Researcher: This site, on a protein from the Sulfolobus islandicus plasmid pARN4, sets aromatic rings beside acidic side chains on a mostly helical surface. A binder has to cover the rings while leaving the charges either water or a polar partner.

The target sequence is: MEKIEEEILLFLKGGIVKERYVIAHFVNKGIPKERIKEALEDLYFYGFILKRSIKRNVNVYLLTEKGKMEAKFLEESRRKARAKRIG

The starting nanobody is: QVQLVESGGGVVQTGDSLMLSCTVSGHISSILAVGWFRQTPRKQREFVAAINWDTGTTIYGNSVKGRFTVSRDNAKNMVYLRMNSLKPEDTAVYFCAVQDLRRASRFSRGEYDYWGQGTQVTVSS

Here is the predicted structure of the unmutated complex.
């Protein structure tokens, strides 16, 4: 899984987010918009996120159950890695 | 092992449609996705399209969005690529490929485990 895909999963742990806010968040971190869009398409294709249209031209993303499990795994792995470096 | 056989390639005119088929056989129980790629002699292999084996979800490369459609027939273990509005730039050898769930550690559109032999598509002006 690409780093940007991992970051998107962790970002979506907080709940349902509009597509433009996901894009804006990662553009502000210096990620090109087209890379963010491609990462969202791939996460959707592999079943980690869902895309829902809430009205014309307004889409939201949310984690699937698979996506929630992966985000939990990523948090645990990162927490263990930090604990090893500090301990 | 997974075996893949492409068919349906040929010579067509600009603006024509063509449908490629990919027959999948062997150890199919762990297929994650089936993808289509294309190769010209002067360029790196290009991702064209893919379909998730279980869900039927599709993704497309930017150069073919809106013109190509990938679909599947799970009863026949076949995947199709319907190519509409063909251009000379679509001339290539087209390959189908399989991502194996047991080997897919990166979940990347560019990383596939098993490949077919390819079928030539030539689009005349």
């Amino acid at each position: 899984m690409e780093k940007i895909e991992e970051e998107i999963l962790l970002f979506l742990k907080g709940g349902i987010v509009k597509e433009r806010y996901v894009i804006a968040h990662f553009v502000n971190k210096g990620i090109p918009k087209e890379r963010i869009k491609e990462a969202l398409e791939d996460l959707y294709f592999y079943g980690f996120i869902l895309k829902r249209s809430i009205k014309r031209n307004v889409n939201v993303y949310l984690l699937t159950e698979k996506g929630k499990m992966e985000a939990k795994f990523l948090e645990e792995s990162r927490r263990k890695a930090r604990a090893k470096r500090i301990g | 092992q997974v075996q893949l056989v492409e068919s349906g390639g040929g010579v067509v005119q600009t603006g024509d449609s063509l449908m490629l088929s990919c027959t999948v056989s062997g150890h199919i129980s762990s297929i994650l996705a089936v993808g289509w790629f294309r190769q010209t002699p002067r360029k790196q292999r290009e991702f064209v399209a893919a379909i998730n084996w279980d869900t039927g979800t599709t993704i497309y490369g930017n150069s073919v969005k809106g013109r190509f459609t990938v679909s599947r027939d799970n009863a026949k273990n076949m995947v199709y690529l319907r190519m509409n509005s063909l251009k000379p730039e679509d001339t290539a050898v087209y390959f189908c490929a399989v991502q194996d769930l047991r080997r897919a550690s990166r979940f990347s559109r560019g990383e596939y485990d098993y490949w077919g032999q390819g079928t030539q598509v030539t689009v005349s002006s």

Numbering sequentially along each chain, without an antibody scheme, how do they meet?

Modeller: Every structure and change in binding here is computed rather than measured. The binder's A33, A50, N52, T57 and I59 surround target F45, while its L32, Q99, F107 and S108 engage target Y46. Binder R109 forms salt bridges with target E38, E41 and D42, and framework K65 also pairs with E41.

Researcher: Call the best design so far the parent, with each step changing one of its residues. Could L32I weaken the interaction?

Modeller: Yes, it is predicted to weaken it, so the parent stays. Both leucine and isoleucine at this CDR1 position rest against target Y46, and the contacts alone don't explain the loss.

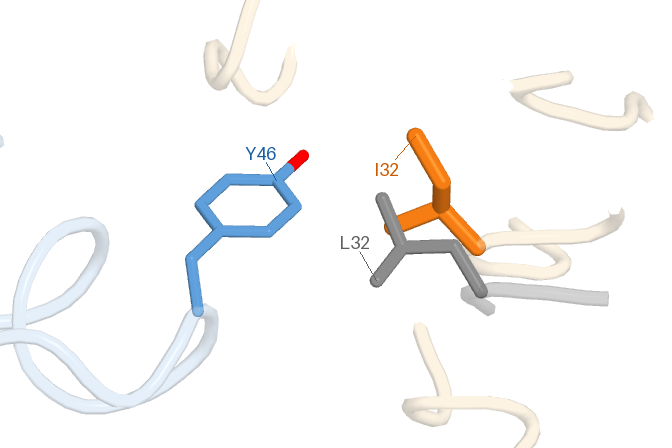
L32I beside target Y46, with the old side chain gray, the new one orange and the target's residues blue. The close-ups each come from a single predicted structure, whose polar contacts are dashed; the text goes by what most predictions agree on, which may be fewer bonds.

Researcher: Up, down or flat: what does F107G do to binding?

Modeller: Down, in the prediction. F107 in CDR3 lies against target Y46 and F48, whereas the glycine variant cannot be placed reliably. Removing the ring probably costs aromatic packing and may loosen the loop.

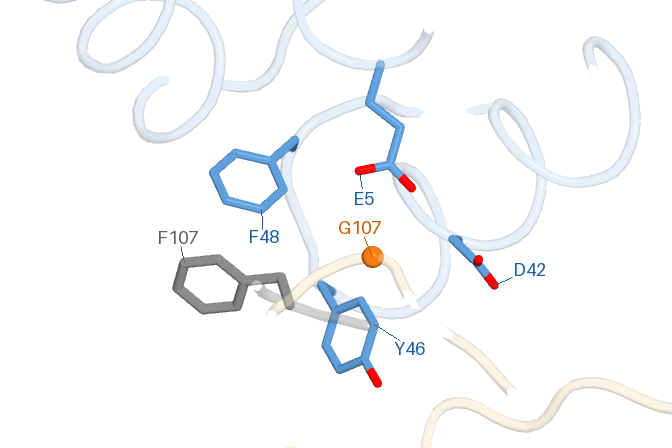
F107G with target E5, D42, Y46 and F48.

Researcher: How does R106M stack up against the parent?

Modeller: Behind it on predicted binding. R106 in CDR3 has no consistent target contact, and the methionine's placement is uncertain, so contacts offer no explanation. Losing positive charge near an acidic site is one possibility.

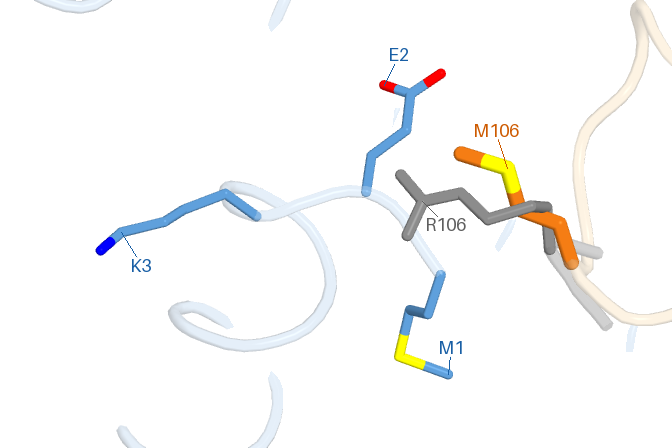
R106M with target M1, E2 and K3.

Researcher: Could T57R loosen the hold on the target?

Modeller: Yes, weaker binding is expected. T57 in CDR2 sits against target Y44 and F45, while the arginine has no dependable modelled position. A long, charged side chain may be a poor match for that aromatic patch.

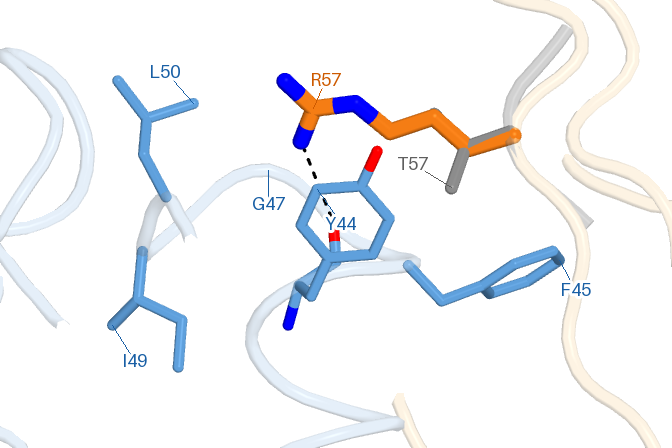
T57R with target Y44, F45, G47, I49 and L50.

Researcher: Does I59S send binding up, down or neither?

Modeller: Sharply down, as computed. I59 in CDR2 packs against target E41 and F45; with serine, the arrangement is unresolved. A small hydroxyl side chain probably cannot replace the hydrocarbon surface that isoleucine offers the ring.

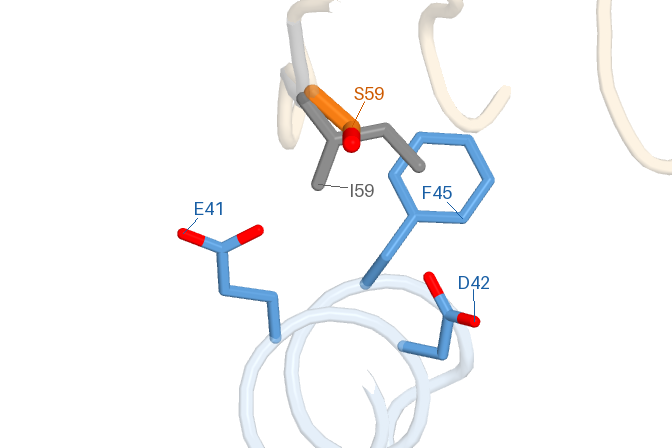
I59S laid onto the earlier design's pose, with target E41, D42 and F45.

Researcher: Where does I51F stand against the parent?

Modeller: Roughly level in the prediction, so I51 stays. Either residue at this CDR2 position only grazes target F45, which may be why the added ring makes little difference.

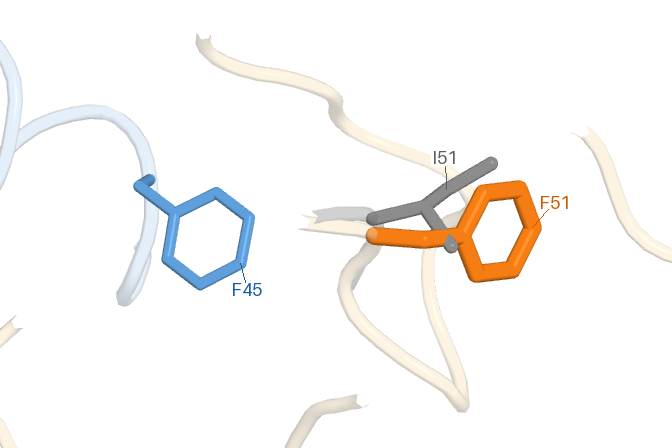
I51F with target F45.

Researcher: Might N52Y weaken the interaction?

Modeller: Yes, and the predicted loss is large. N52 in CDR2 both rests on target F45 and hydrogen-bonds to its backbone. The tyrosine variant yields no trustworthy geometry, but its much longer side chain seems unlikely to reproduce that close polar fit.

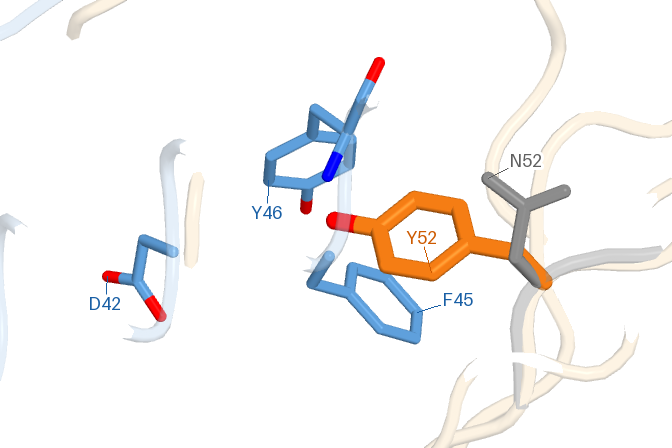
N52Y laid onto the earlier design's pose, with target D42, F45 and Y46.

Researcher: Up, down or flat for F107L?

Modeller: Far down, by prediction. Phenylalanine meets target Y46 and F48, and where leucine would sit is unclear. Leucine is hydrophobic too, so the ring's flat shape or size may matter here.

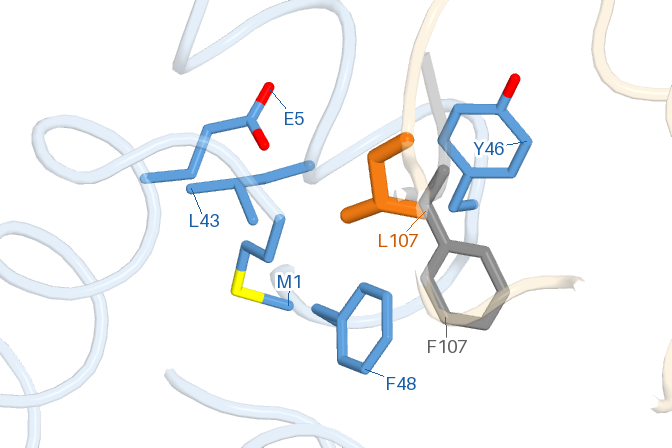
F107L with target M1, E5, L43, Y46 and F48.

Researcher: How does L32P compare with the parent?

Modeller: It falls behind in modelled binding. L32 leans on target Y46, while the proline variant has no well-defined fit. Proline may distort CDR1, though the loss with isoleucine suggests that leucine's particular shape also counts.

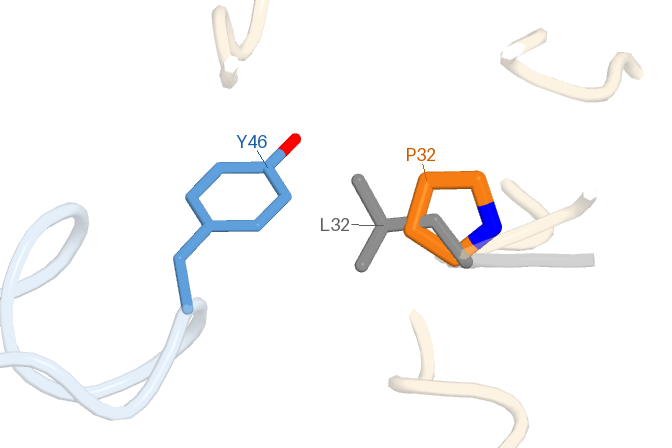
L32P with target Y46.

Researcher: Could I59Q cost binding?

Modeller: Yes, a great deal, according to the prediction. Isoleucine's packing against target E41 and F45 gives way to an uncertain placement. Glutamine is longer than serine yet also fares badly, so restoring bulk with a polar group appears insufficient.

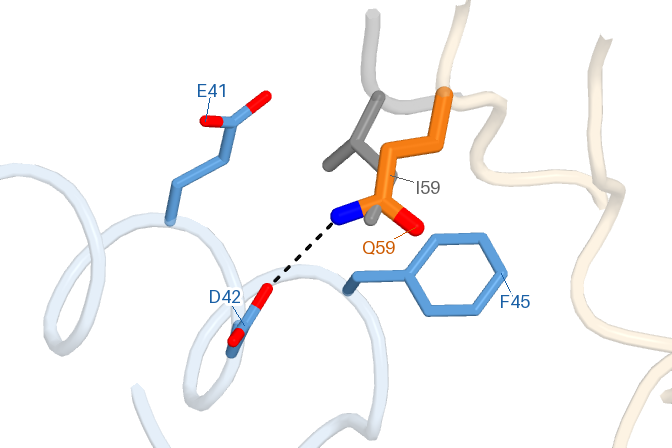
I59Q with target E41, D42 and F45.

Researcher: Is binding up, down or flat with T57I?

Modeller: Up, as computed, and this variant becomes the parent. Position 57 touches target Y44 and F45 before and after. Isoleucine keeps threonine's branching near the backbone but replaces the hydroxyl with hydrocarbon, which plausibly suits those rings better than either threonine or charged arginine.

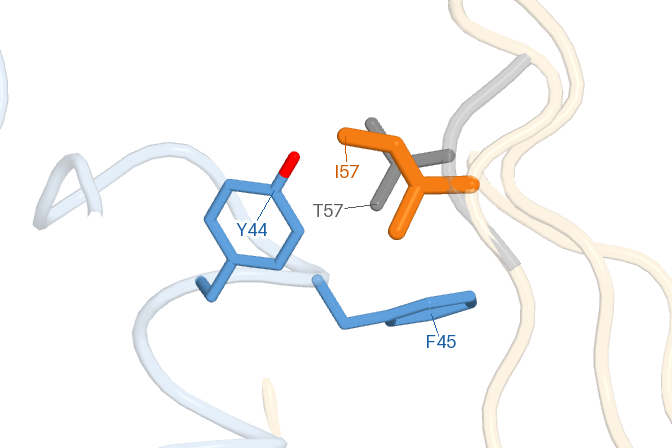
T57I with target Y44 and F45.

Researcher: How does F107M stack up against this new parent?

Modeller: Behind it, in the prediction. In this parent, F107 reaches target K66 as well as Y46 and F48. Methionine keeps the aromatic neighbours but loses K66, and its flexible chain probably fills the space less well than a ring.

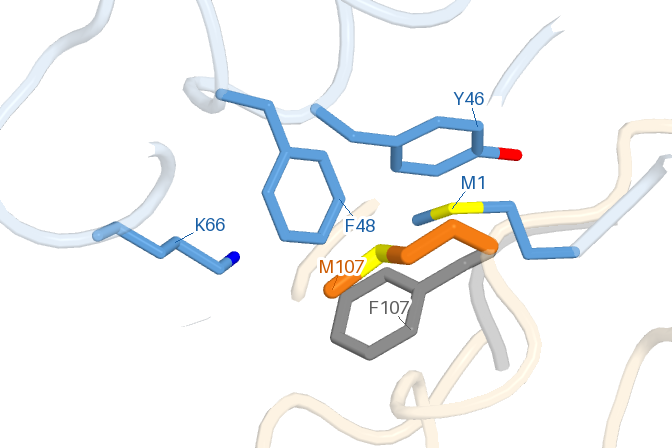
F107M with target M1, Y46, F48 and K66.

Researcher: Could I59F weaken the interaction?

Modeller: Yes, it is expected to weaken it greatly. Isoleucine fits against target E41 and F45, but phenylalanine cannot be positioned with confidence. Taken with serine and glutamine, this suggests that the position needs isoleucine's shape as well as its nonpolar character.

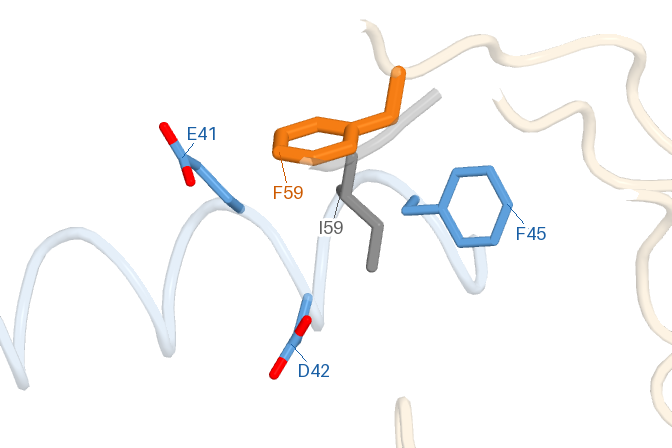
I59F with target E41, D42 and F45.

Researcher: Which way does R103L move binding, if at all?

Modeller: The prediction is flat, and R103 stays. Neither side chain at this CDR3 position keeps contact with the target. Given the loss with R106M, the loop's arginines apparently differ in importance.

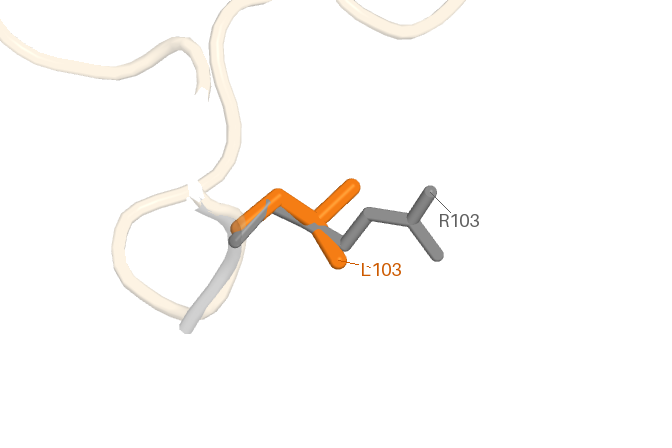
R103L, with no target residue close enough to be drawn.

Researcher: How does F107L compare with the parent now that T57I is present?

Modeller: Behind it again in computed binding. Leucine retains target Y46 but gives up F48 and K66. Elsewhere, binder R106 gains packing against target M1 and a salt bridge with target E70, which seemingly do not make up for the missing ring.

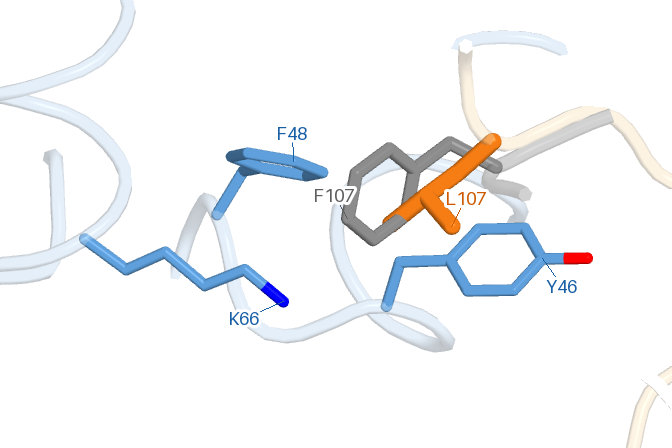
F107L with target Y46, F48 and K66.

Researcher: Could G110Y weaken the interaction?

Modeller: Unlikely; it is predicted to strengthen it, and the change joins T57I in the parent. G110 in CDR3 has no regular partner on the target, whereas tyrosine hydrogen-bonds to target E38. Its hydroxyl is a good donor for a carboxylate, so that added bond may account for the gain.

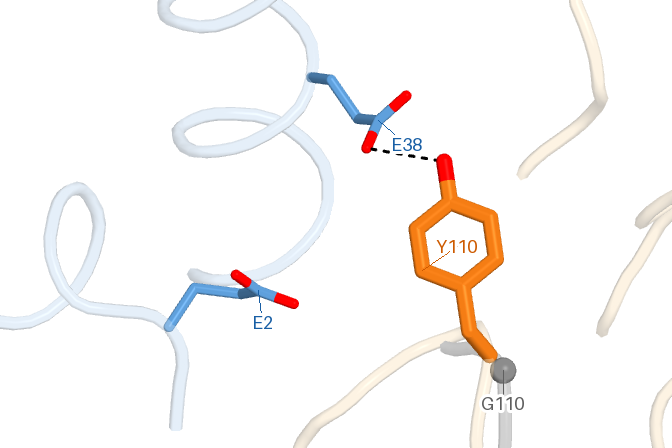
G110Y with target E2 and E38.

Researcher: Up, down or flat with S108L?

Modeller: Down, as modelled. S108 in CDR3 makes a backbone hydrogen bond to target Y46, while leucine merely brushes target M1, E2 and Y46. Leucine has the same backbone atoms, so its bulk may be shifting the loop out of bonding position.

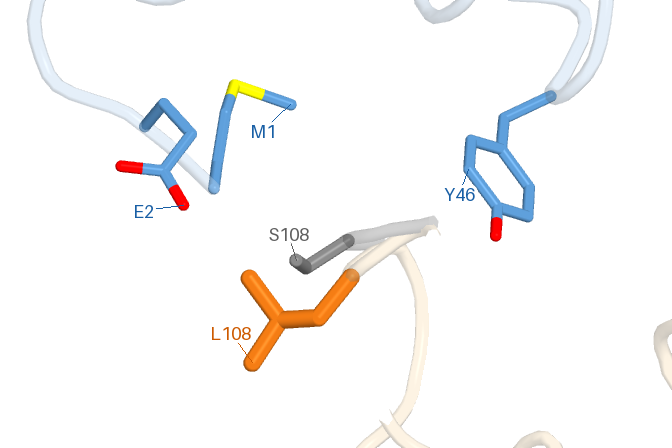
S108L with target M1, E2 and Y46.

Researcher: Where does F107Y land relative to the parent?

Modeller: About level on predicted binding, so F107 is kept. Tyrosine lies against target Y46 and F48 just as phenylalanine does in this parent, although binder I59 loses its contact with target E41. Set beside glycine, leucine and methionine, this points to a preference for an aromatic ring.

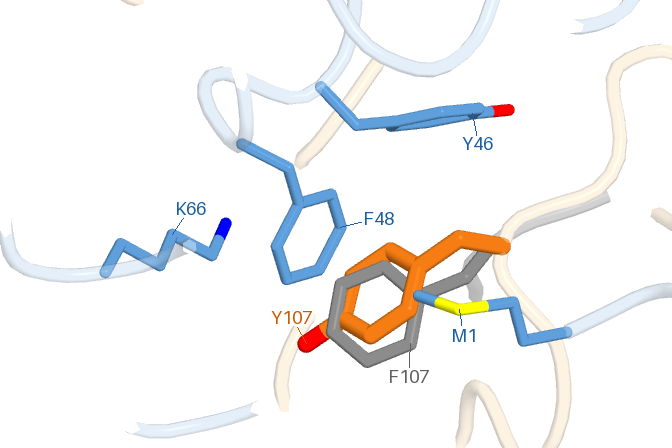
F107Y with target M1, Y46, F48 and K66.

Researcher: Might D54A weaken binding?

Modeller: Unlikely; it is expected to stay similar, and the parent is unchanged. Neither aspartate nor alanine at this CDR2 position engages the target consistently, which may be why removing a negative charge brings no clear benefit, even against an acidic site.

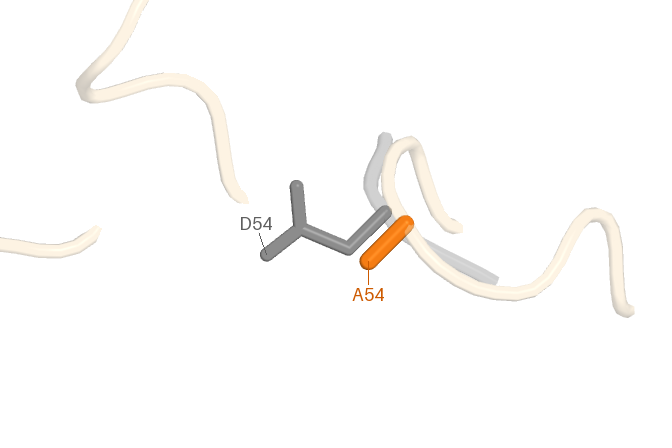
D54A, with no target residue close enough to be drawn.

Researcher: Which design comes out best overall?

Modeller: The one carrying T57I+G110Y. Its predicted binding is far better than the starting nanobody's, with moderate confidence in the modelled interface.

Its sequence is: QVQLVESGGGVVQTGDSLMLSCTVSGHISSILAVGWFRQTPRKQREFVAAINWDTGITIYGNSVKGRFTVSRDNAKNMVYLRMNSLKPEDTAVYFCAVQDLRRASRFSRYEYDYWGQGTQVTVSS

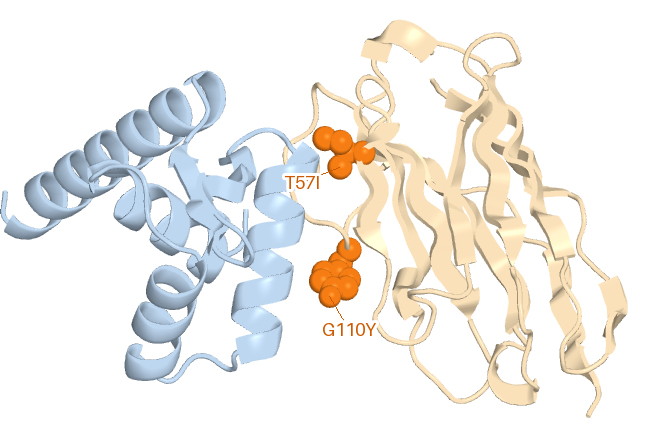
The whole final complex, with the target pale blue, the binder pale orange and the side chains changed by T57I+G110Y as orange spheres.

Researcher: What does this target want from a binder?

Modeller: The predictions favor closely fitted cover for its aromatic rings. Around target Y44 and F45, that means isoleucine at binder positions 57 and 59, with N52 supplying a hydrogen bond to the target backbone. Around target Y46 and F48, they favor leucine at binder position 32, phenylalanine or tyrosine at 107, and a small serine at 108 with its backbone hydrogen bond intact.

For the target's acidic E38, E41 and D42, the favored design offers positive charge and hydrogen-bond donors through binder K65, R109 and Y110. Of these, only Y110 is supported by a direct comparison. The roles of the others, like those of binder A33, A50 and Q99, rest on modelled contacts alone.

In the binder, the predictions argue most strongly against polar or aromatic replacements at 59, a bulky ring at 52 and losing the ring at 107. They also disfavor arginine at 57, isoleucine or proline at 32, leucine at 108 and methionine at 106, while the changes at 51, 54 and 103 matter little. Added hydrophobicity appears to help only where the side chain's shape suits the surface it meets.